Researcher: The target is an Smr domain-containing protein from Ignavibacteriota: MHNYIYTLDIAHPPVSSDEAEVIMQVEVRKIRNSSSLRVLKIIHGYGSGGRGGTLKTTIRNWLFENRSSFRCMIDGEQANIYNEDIQQMLRECGHNADTDLRSPNRGITIVWVK

The starting binder is an antibody Fv, numbered sequentially along each chain: VH: QVQLQQSGPELVRPGASVKMSCKASGYTGTYAFRHWVKQRPGQALEWIGMILLVYDESTLNQKFRGKATLNVDKSSNTAYMQLSSLTSEDSAVYYCARLGDWDNYWGQGTTLTVSS VL: DIQMTQSPASLSASVGETVTITCRASENIDDKLTWYQQKQGKSPQLLVYNADNLAEGVPSRFSGSGSGTQFSLKINSLQPEDFGGYFCQHHHSLPYTFGGGTKLEVK

Modelled complex:
Amino acid sequence: MHNYIYTLDIAHPPVSSDEAEVIMQVEVRKIRNSSSLRVLKIIHGYGSGGRGGTLKTTIRNWLFENRSSFRCMIDGEQANIYNEDIQQMLRECGHNADTDLRSPNRGITIVWVK
Amino acid sequence: QVQLQQSGPELVRPGASVKMSCKASGYTGTYAFRHWVKQRPGQALEWIGMILLVYDESTLNQKFRGKATLNVDKSSNTAYMQLSSLTSEDSAVYYCARLGDWDNYWGQGTTLTVSS
Amino acid sequence: DIQMTQSPASLSASVGETVTITCRASENIDDKLTWYQQKQGKSPQLLVYNADNLAEGVPSRFSGSGSGTQFSLKINSLQPEDFGGYFCQHHHSLPYTFGGGTKLEVK
């Protein structure tokens, strides 16, 4: 089975904002150069009290500022089977069993890189 | 309970190079960075740079370009820093550290003495 | 580079007193400021992260406050083990920079 989604966990343990930006630049580059990977799923958390919330904001702001480099970004809160971007991604990239494509998760962001 | 174990003290002559190590003894996460910090008495600590262990990718403070080189051995979870063209200004305690928000811990430090 | 200005450089106080140490950033760093304690001959230990969050195991007599460019570390009712060095550090952008430190000594 072909899995085109790479899962990046930067919340366990959490990285700093500057570390996160470096990791994101590296991972996006690696996916662009990959023959099999097309999608980046980022686990950043959403926490209260500053543990995950700052990281979530940093990640999503960086993605927005760099959005011309991606097909789209999908907030995990908006992930479900009726999401038009997820539907299009599944049509172009193929079926995927990842439950985060079907169930909202505010601790993640999905990036359709290519 | 991660511990960072640094290599022992170094006494070297001006103009030489030295290589220090920093080994983690617990789980640090797939995307661990190792930071390096210089401490001299009477001066603020200085951030030297960081290295992403999984990809051996480093970012240096501009002040230390040409002075410091960062590398990793992924199989042993060990980061290295080499300092070149040593002068008395390089005499300091050098720390390696994890500098996440709350995931923050430091090695014991490596004392470097550059002496004629 | 963002400059961190820490004051005072040294401070004498007695057990039971309350002290405050300050850091000023040369530009906005949001809440991205860390406080460390460092005993002589030892490595730094995390006290406060993201301006006002106490690290695990840190006594509640420590508190951090501030945002933007002005930050404070307060130690209520000093204990003998609180004497030593204190630093701030920002992690808003690279390079990270540190305050010049405060030496807290027993009077």

What does the site look like?

Modeller: It centres on a target helix bearing acidic D18, E19 and E27, hydrophobic V22, I23 and V26, and basic R29 and K30. Around it lie strand residues Y6 and L8, loop residues P13, P14 and S16, and helical R51. Every structure and outcome here is computed, and none is measured.

Researcher: With heavy-chain T to K at position 30 and light-chain H to S at position 91, does the binder hold on any differently?

Modeller: Yes, it is predicted to hold on better. In CDR-H1, K30 grazes target Y6, where threonine had no steady contact. In CDR-L3, S91 brushes target D18 as histidine did. Light-chain Y96 gains a hydrogen bond to D18, perhaps because serine leaves room, while heavy-chain W102 leaves target R51. Both substitutions carry forward, their separate effects unknown.

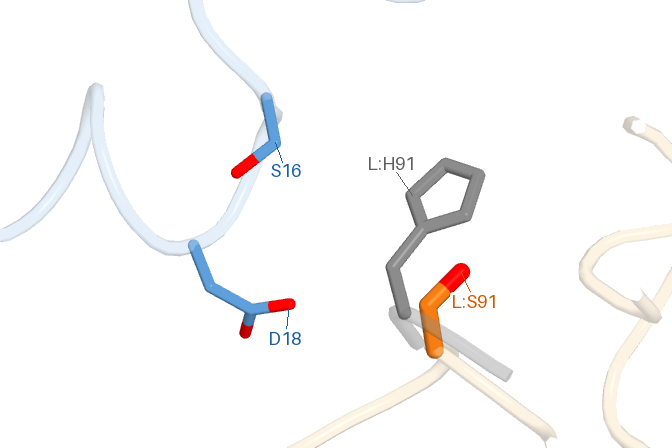
Light-chain H to S at position 91 beside target S16 and D18, with the old side chain gray, the new orange and the target blue. These views use one predicted model apiece and draw its polar contacts as dashes; the text follows the consensus of the predictions, so the two can differ.

Researcher: Relative to the best design so far, is heavy-chain G to S at position 100 tighter or looser?

Modeller: Tighter, by prediction, and it stays. This CDR-H3 serine keeps glycine's faint contact with target S16 and just reaches E19, while heavy-chain W102 returns to target R51. Serine may steady the loop, being less flexible.

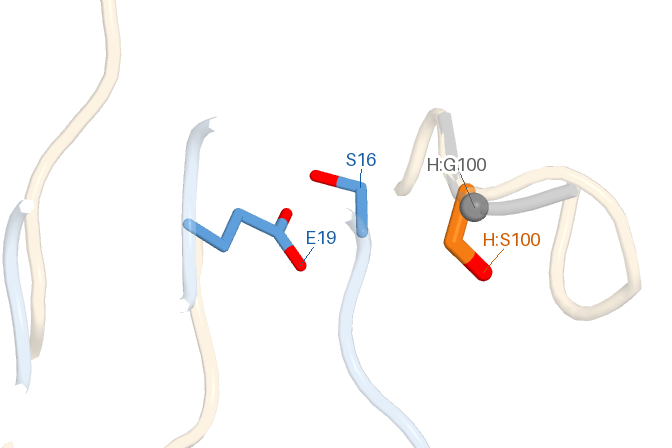
Heavy-chain G to S at position 100, beside target S16 and E19.

Researcher: Do heavy-chain G to P at position 29 and light-chain K to E at position 32 hurt or help?

Modeller: They help predicted binding, and both are kept. In CDR-H1, proline rests against target P13, which glycine only skimmed. Neither residue at the CDR-L1 position makes steady contact. The added packing is a plausible cause, but the charge reversal could also matter.

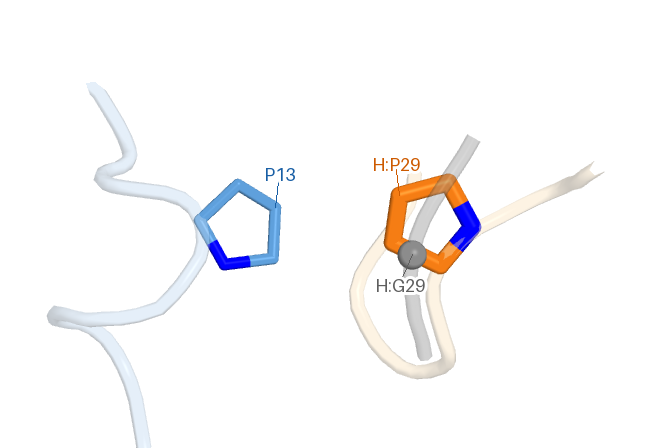
Heavy-chain G to P at position 29, beside target P13.

Researcher: What affinity change is expected from heavy-chain Y to R at position 55 and R to K at position 98?

Modeller: A large predicted decrease. In CDR-H2, tyrosine lies against target V26, E27 and K30 and hydrogen-bonds to E27. Arginine forms a salt bridge with E27 but brings positive charge near target K30. In CDR-H3, the shorter lysine loses the salt bridge to target E19. Either change could be responsible.

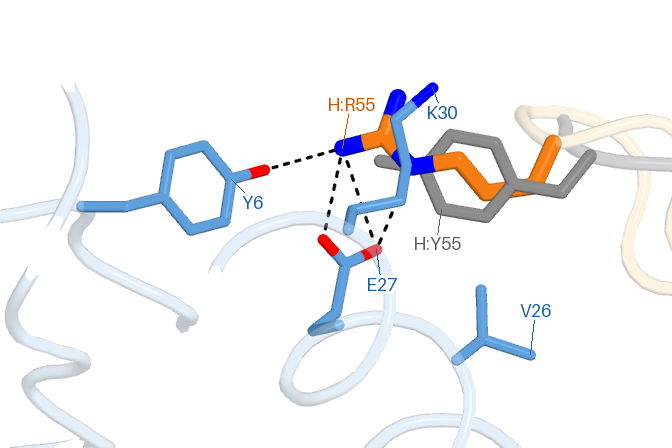
Heavy-chain Y to R at position 55, beside target V26, E27 and K30.

Researcher: Would heavy-chain P to G at position 29 with Y to P at position 31 bind less well?

Modeller: Yes, far less well in the prediction, with no reliable placement on the target. The old proline met target P13, while tyrosine hydrogen-bonded to target Y6 and E27 and covered L8 and I23. Earlier designs tolerate the glycine, so I suspect the tyrosine's replacement.

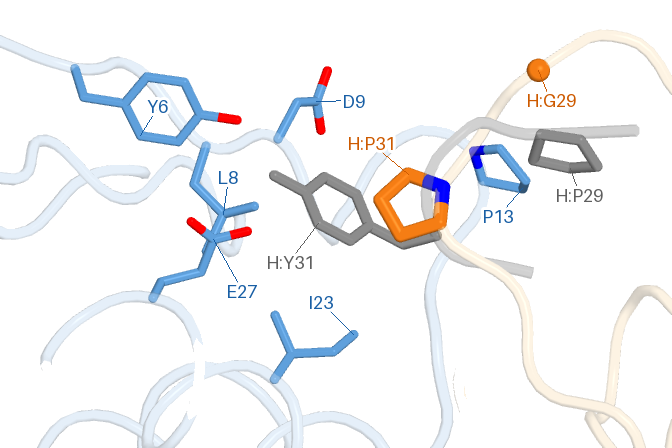
Heavy-chain P to G at position 29 and Y to P at position 31, beside target Y6, P13 and E27.

Researcher: Do heavy-chain F to M at position 33 and R to L at position 98 change the binder's hold?

Modeller: Yes, its predicted hold is much weaker. In CDR-H1, methionine keeps phenylalanine's contacts with target E19, V22 and I23, but leucine loses the E19 salt bridge, and light-chain Y96 loses its hydrogen bond to target D18. The acids may be left short of partners.

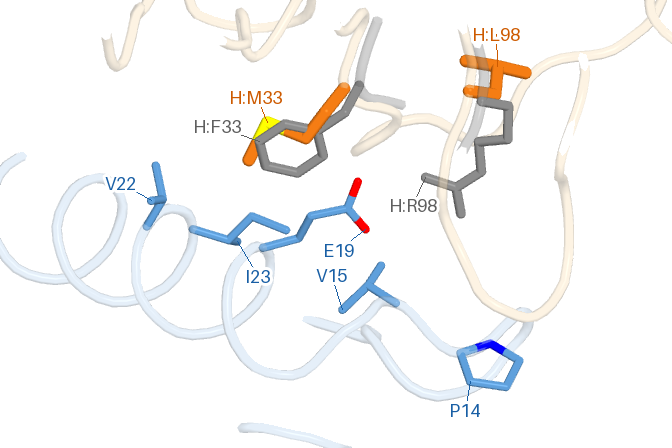
Heavy-chain F to M at position 33 and R to L at position 98, beside target E19, V22 and I23.

Researcher: Is the design with heavy-chain H to V at position 35 tighter or looser?

Modeller: Far looser, as modelled, and no dependable bound arrangement emerges. This CDR-H1 histidine hydrogen-bonds to target E19. Valine's side chain cannot, which suggests the acid needs a polar partner here.

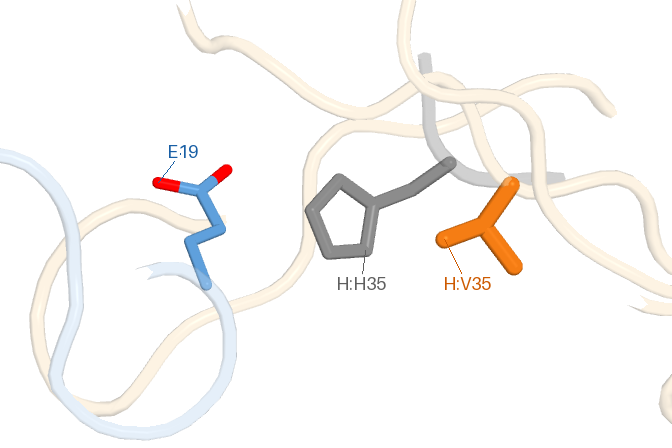
Heavy-chain H to V at position 35, beside target E19.

Researcher: Do heavy-chain F to W at position 33 and M to E at position 50 hurt or help?

Modeller: They hurt predicted binding greatly, and the binder's placement is uncertain. Phenylalanine covers target E19, V22 and I23, and in CDR-H2, methionine leans on E19. Glutamate might repel that acid and tryptophan might crowd the helix, but there are no trustworthy new contacts to judge by.

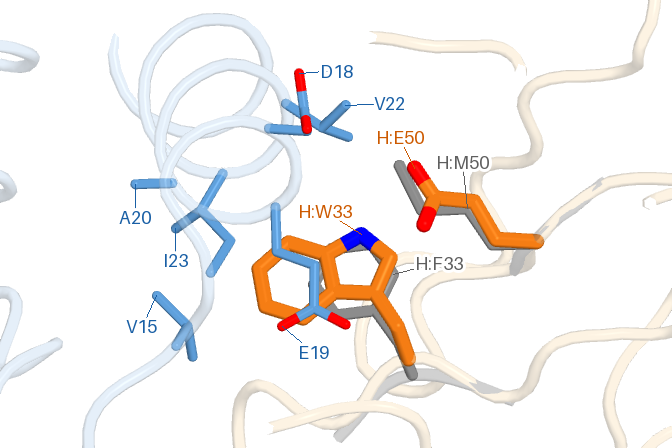
Heavy-chain F to W at position 33 and M to E at position 50, laid onto the earlier pose beside target E19, V22 and I23.

Researcher: What affinity change is expected from heavy-chain F to L at position 33 and L to F at position 52?

Modeller: A large computed decrease. Leucine keeps target E19, adding a backbone hydrogen bond, but gives up V22 and I23. The CDR-H2 phenylalanine covers that patch, where its predecessor met only I23. The binder shifts, losing the hydrogen bonds from heavy-chain K30 and Y31 and bringing light-chain E32 near the like-charged target D18. The ring's location apparently matters.

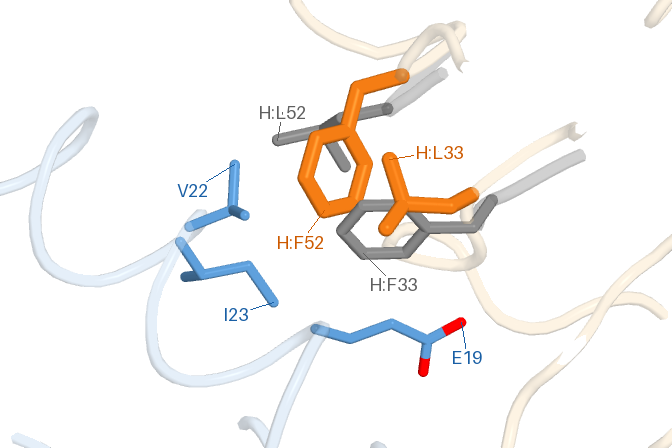
Heavy-chain F to L at position 33 and L to F at position 52, beside target E19, V22 and I23.

Researcher: Would heavy-chain Y to T at position 55 with light-chain S to T at position 93 bind less well?

Modeller: Yes, it is expected to bind far less well. Heavy-chain T55 retains target V26 but loses E27 and K30, probably for lack of reach. The CDR-L3 residue only grazes target D18 either way, though light-chain Y96 loses its hydrogen bond there.

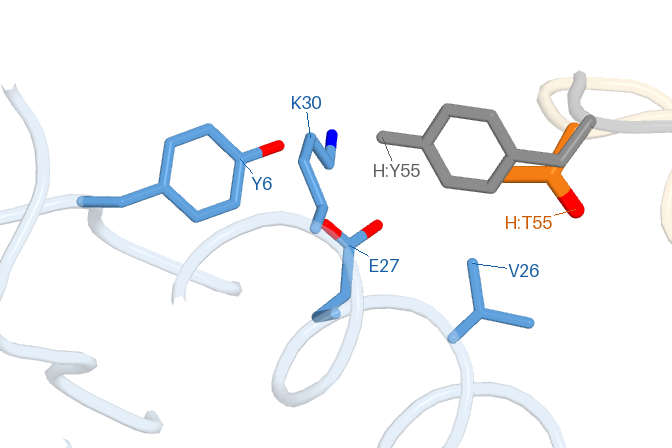
Heavy-chain Y to T at position 55, beside target V26, E27 and K30.

Researcher: With light-chain Y to R at position 96, does the binder hold on differently?

Modeller: Yes, its modelled hold improves, and the substitution stays. The CDR-L3 tyrosine hydrogen-bonded to target D18. Arginine forms salt bridges with D18 and E19 and a hydrogen bond to S16, so its charge seems to suit this acidic patch. Light-chain E32 gains hydrogen bonds to target S17. Heavy-chain R98 loses its salt bridge to target E19, and heavy-chain P29 and L52 lose packing.

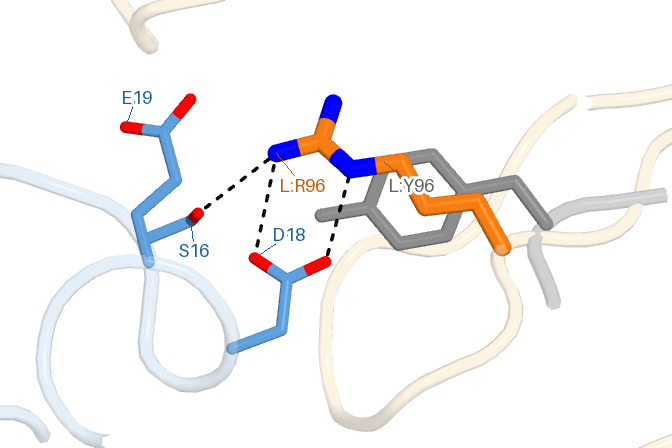
Light-chain Y to R at position 96, beside target S16, D18 and E19.

Researcher: Is light-chain D to M at position 30 with A to G at position 55 tighter or looser?

Modeller: Tighter, by prediction, and both carry forward. In CDR-L1, methionine lies along target T54 and T57, where aspartate scarcely reached T54. The CDR-L2 position makes no steady contact before or after. Heavy-chain P29 and H35 gain packing on target P13 and E19, respectively. The added nonpolar contact may explain the gain, though glycine could contribute.

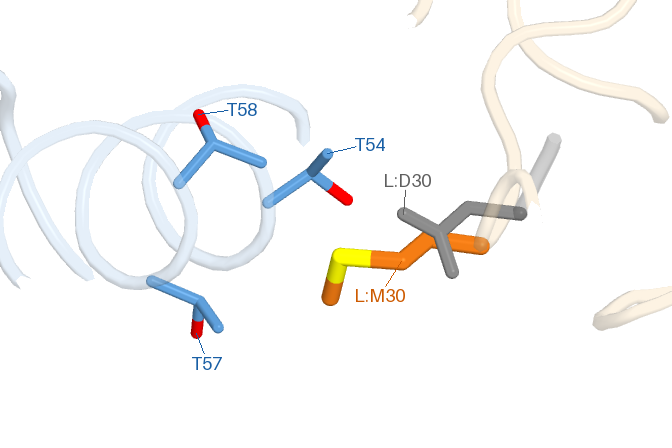
Light-chain D to M at position 30, beside target T54, T57 and T58.

Researcher: Do heavy-chain H to R at position 35 and D to Q at position 101 hurt or help?

Modeller: They hurt computed binding. Arginine replaces histidine's hydrogen bond to target E19 with a salt bridge, but heavy-chain M50 loses its packing there, possibly through crowding. In CDR-H3, glutamine trades aspartate's salt bridge with target R51 for contact with P14.

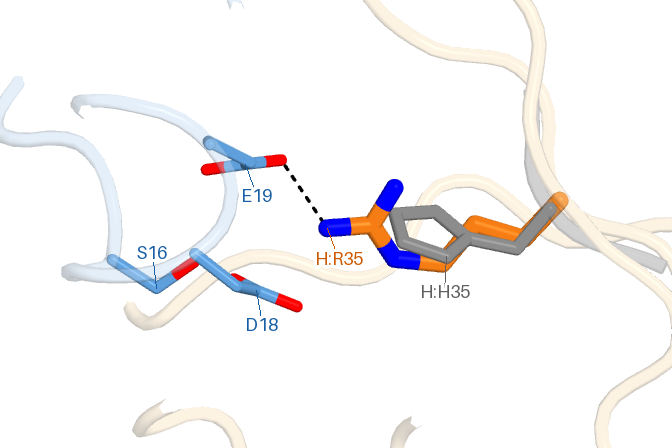
Heavy-chain H to R at position 35, beside target S16, D18 and E19.

Researcher: What affinity change is expected from heavy-chain D to G at position 101 and W to K at position 102?

Modeller: None to speak of is predicted, so neither is adopted. Aspartate's bridge to target R51 and tryptophan's packing on P13 and P14 disappear, while heavy-chain S100 gains a hydrogen bond to target E19. Either that compensates, or the lost contacts contribute little.

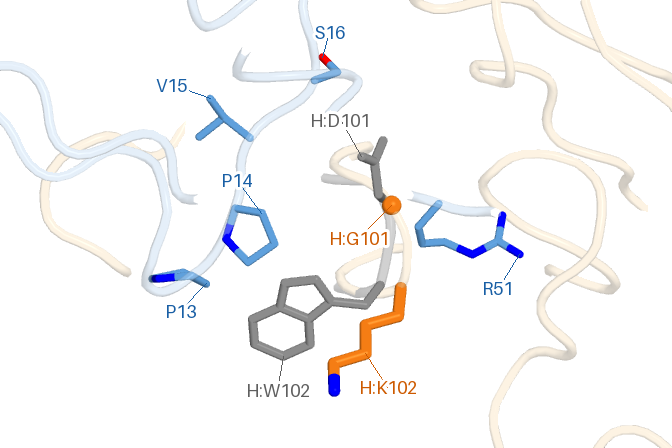
Heavy-chain D to G at position 101 and W to K at position 102, beside target P13, P14 and R51.

Researcher: Would heavy-chain F to W at position 33 with L to P at position 99 bind less well?

Modeller: Yes, less well, as modelled. Tryptophan covers target E19, V22 and I23 as phenylalanine did, and the CDR-H3 proline loses only a glancing contact with E19. The contacts do not explain the drop.

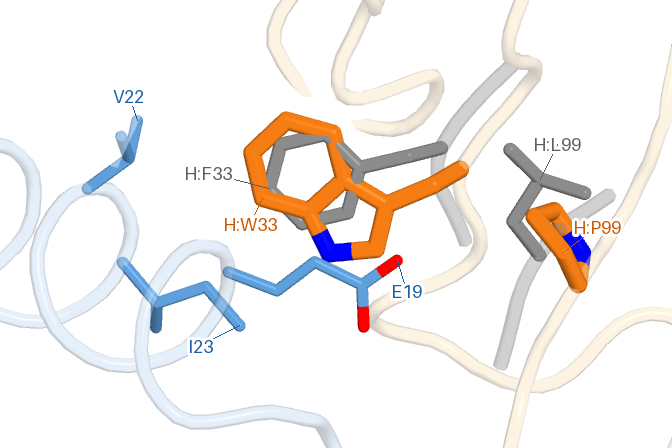
Heavy-chain F to W at position 33 and L to P at position 99, beside target E19, V22 and I23.

Researcher: Does light-chain S to R at position 91 change the binder's hold?

Modeller: Yes, it is predicted to lose hold. Serine's backbone hydrogen-bonds to the backbone of target D18, whereas arginine rests on S16 instead. Light-chain M30 loses target T57, and light-chain E32 loses some contact with target S17. Bulk here seems to disturb the neighbours.

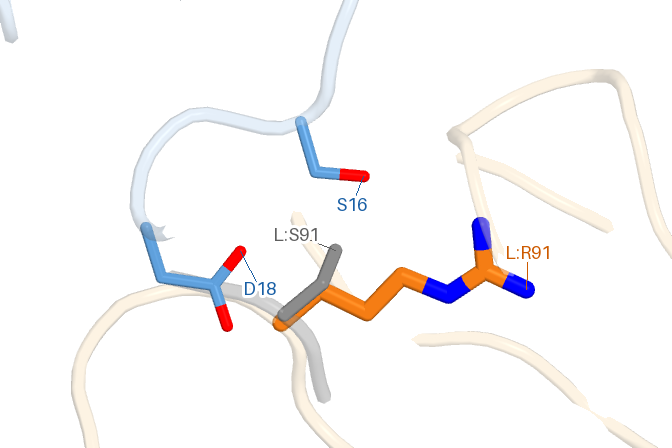
Light-chain S to R at position 91, beside target S16 and D18.

Researcher: Is light-chain S to E at position 93 with L to I at position 94 tighter or looser?

Modeller: Neither; predicted affinity about matches the best design so far, which stands. Glutamate skims target D18 as serine did. Isoleucine exchanges leucine's packing on D18 for light contact with D18 and V22, suggesting some tolerance in this part of CDR-L3.

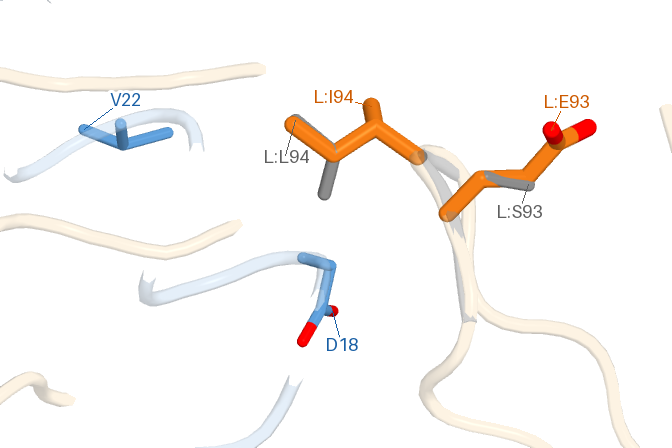
Light-chain S to E at position 93 and L to I at position 94, beside target D18 and V22.

Researcher: Which design is best overall?

Modeller: The one carrying heavy-chain P29, K30 and S100 with light-chain M30, E32, G55, S91 and R96, predicted to bind far better than the start: VH: QVQLQQSGPELVRPGASVKMSCKASGYTPKYAFRHWVKQRPGQALEWIGMILLVYDESTLNQKFRGKATLNVDKSSNTAYMQLSSLTSEDSAVYYCARLSDWDNYWGQGTTLTVSS VL: DIQMTQSPASLSASVGETVTITCRASENIMDELTWYQQKQGKSPQLLVYNADNLGEGVPSRFSGSGSGTQFSLKINSLQPEDFGGYFCQHSHSLPRTFGGGTKLEVK

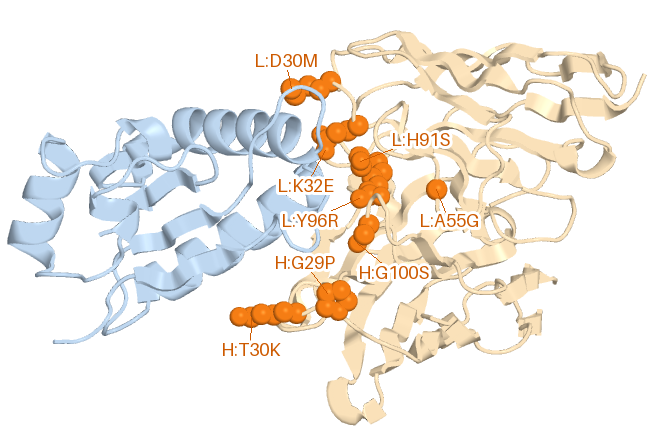
The final complex, with the target pale blue, the binder pale orange and changed side chains as orange spheres.

Researcher: What does this target want from a binder?

Modeller: The predictions favor positive or hydrogen-bonding partners for target D18 and E19, notably light-chain R96 and heavy-chain H35. They favor aromatic rings along the helix, at heavy-chain Y31, F33 and Y55, and probably nonpolar contact at the edges from heavy-chain P29 and light-chain M30, although those positions change only in paired substitutions. They argue against arginine's bulk at light-chain position 91, valine at heavy-chain position 35 and, less certainly, moving the rings or placing an acid against target E19.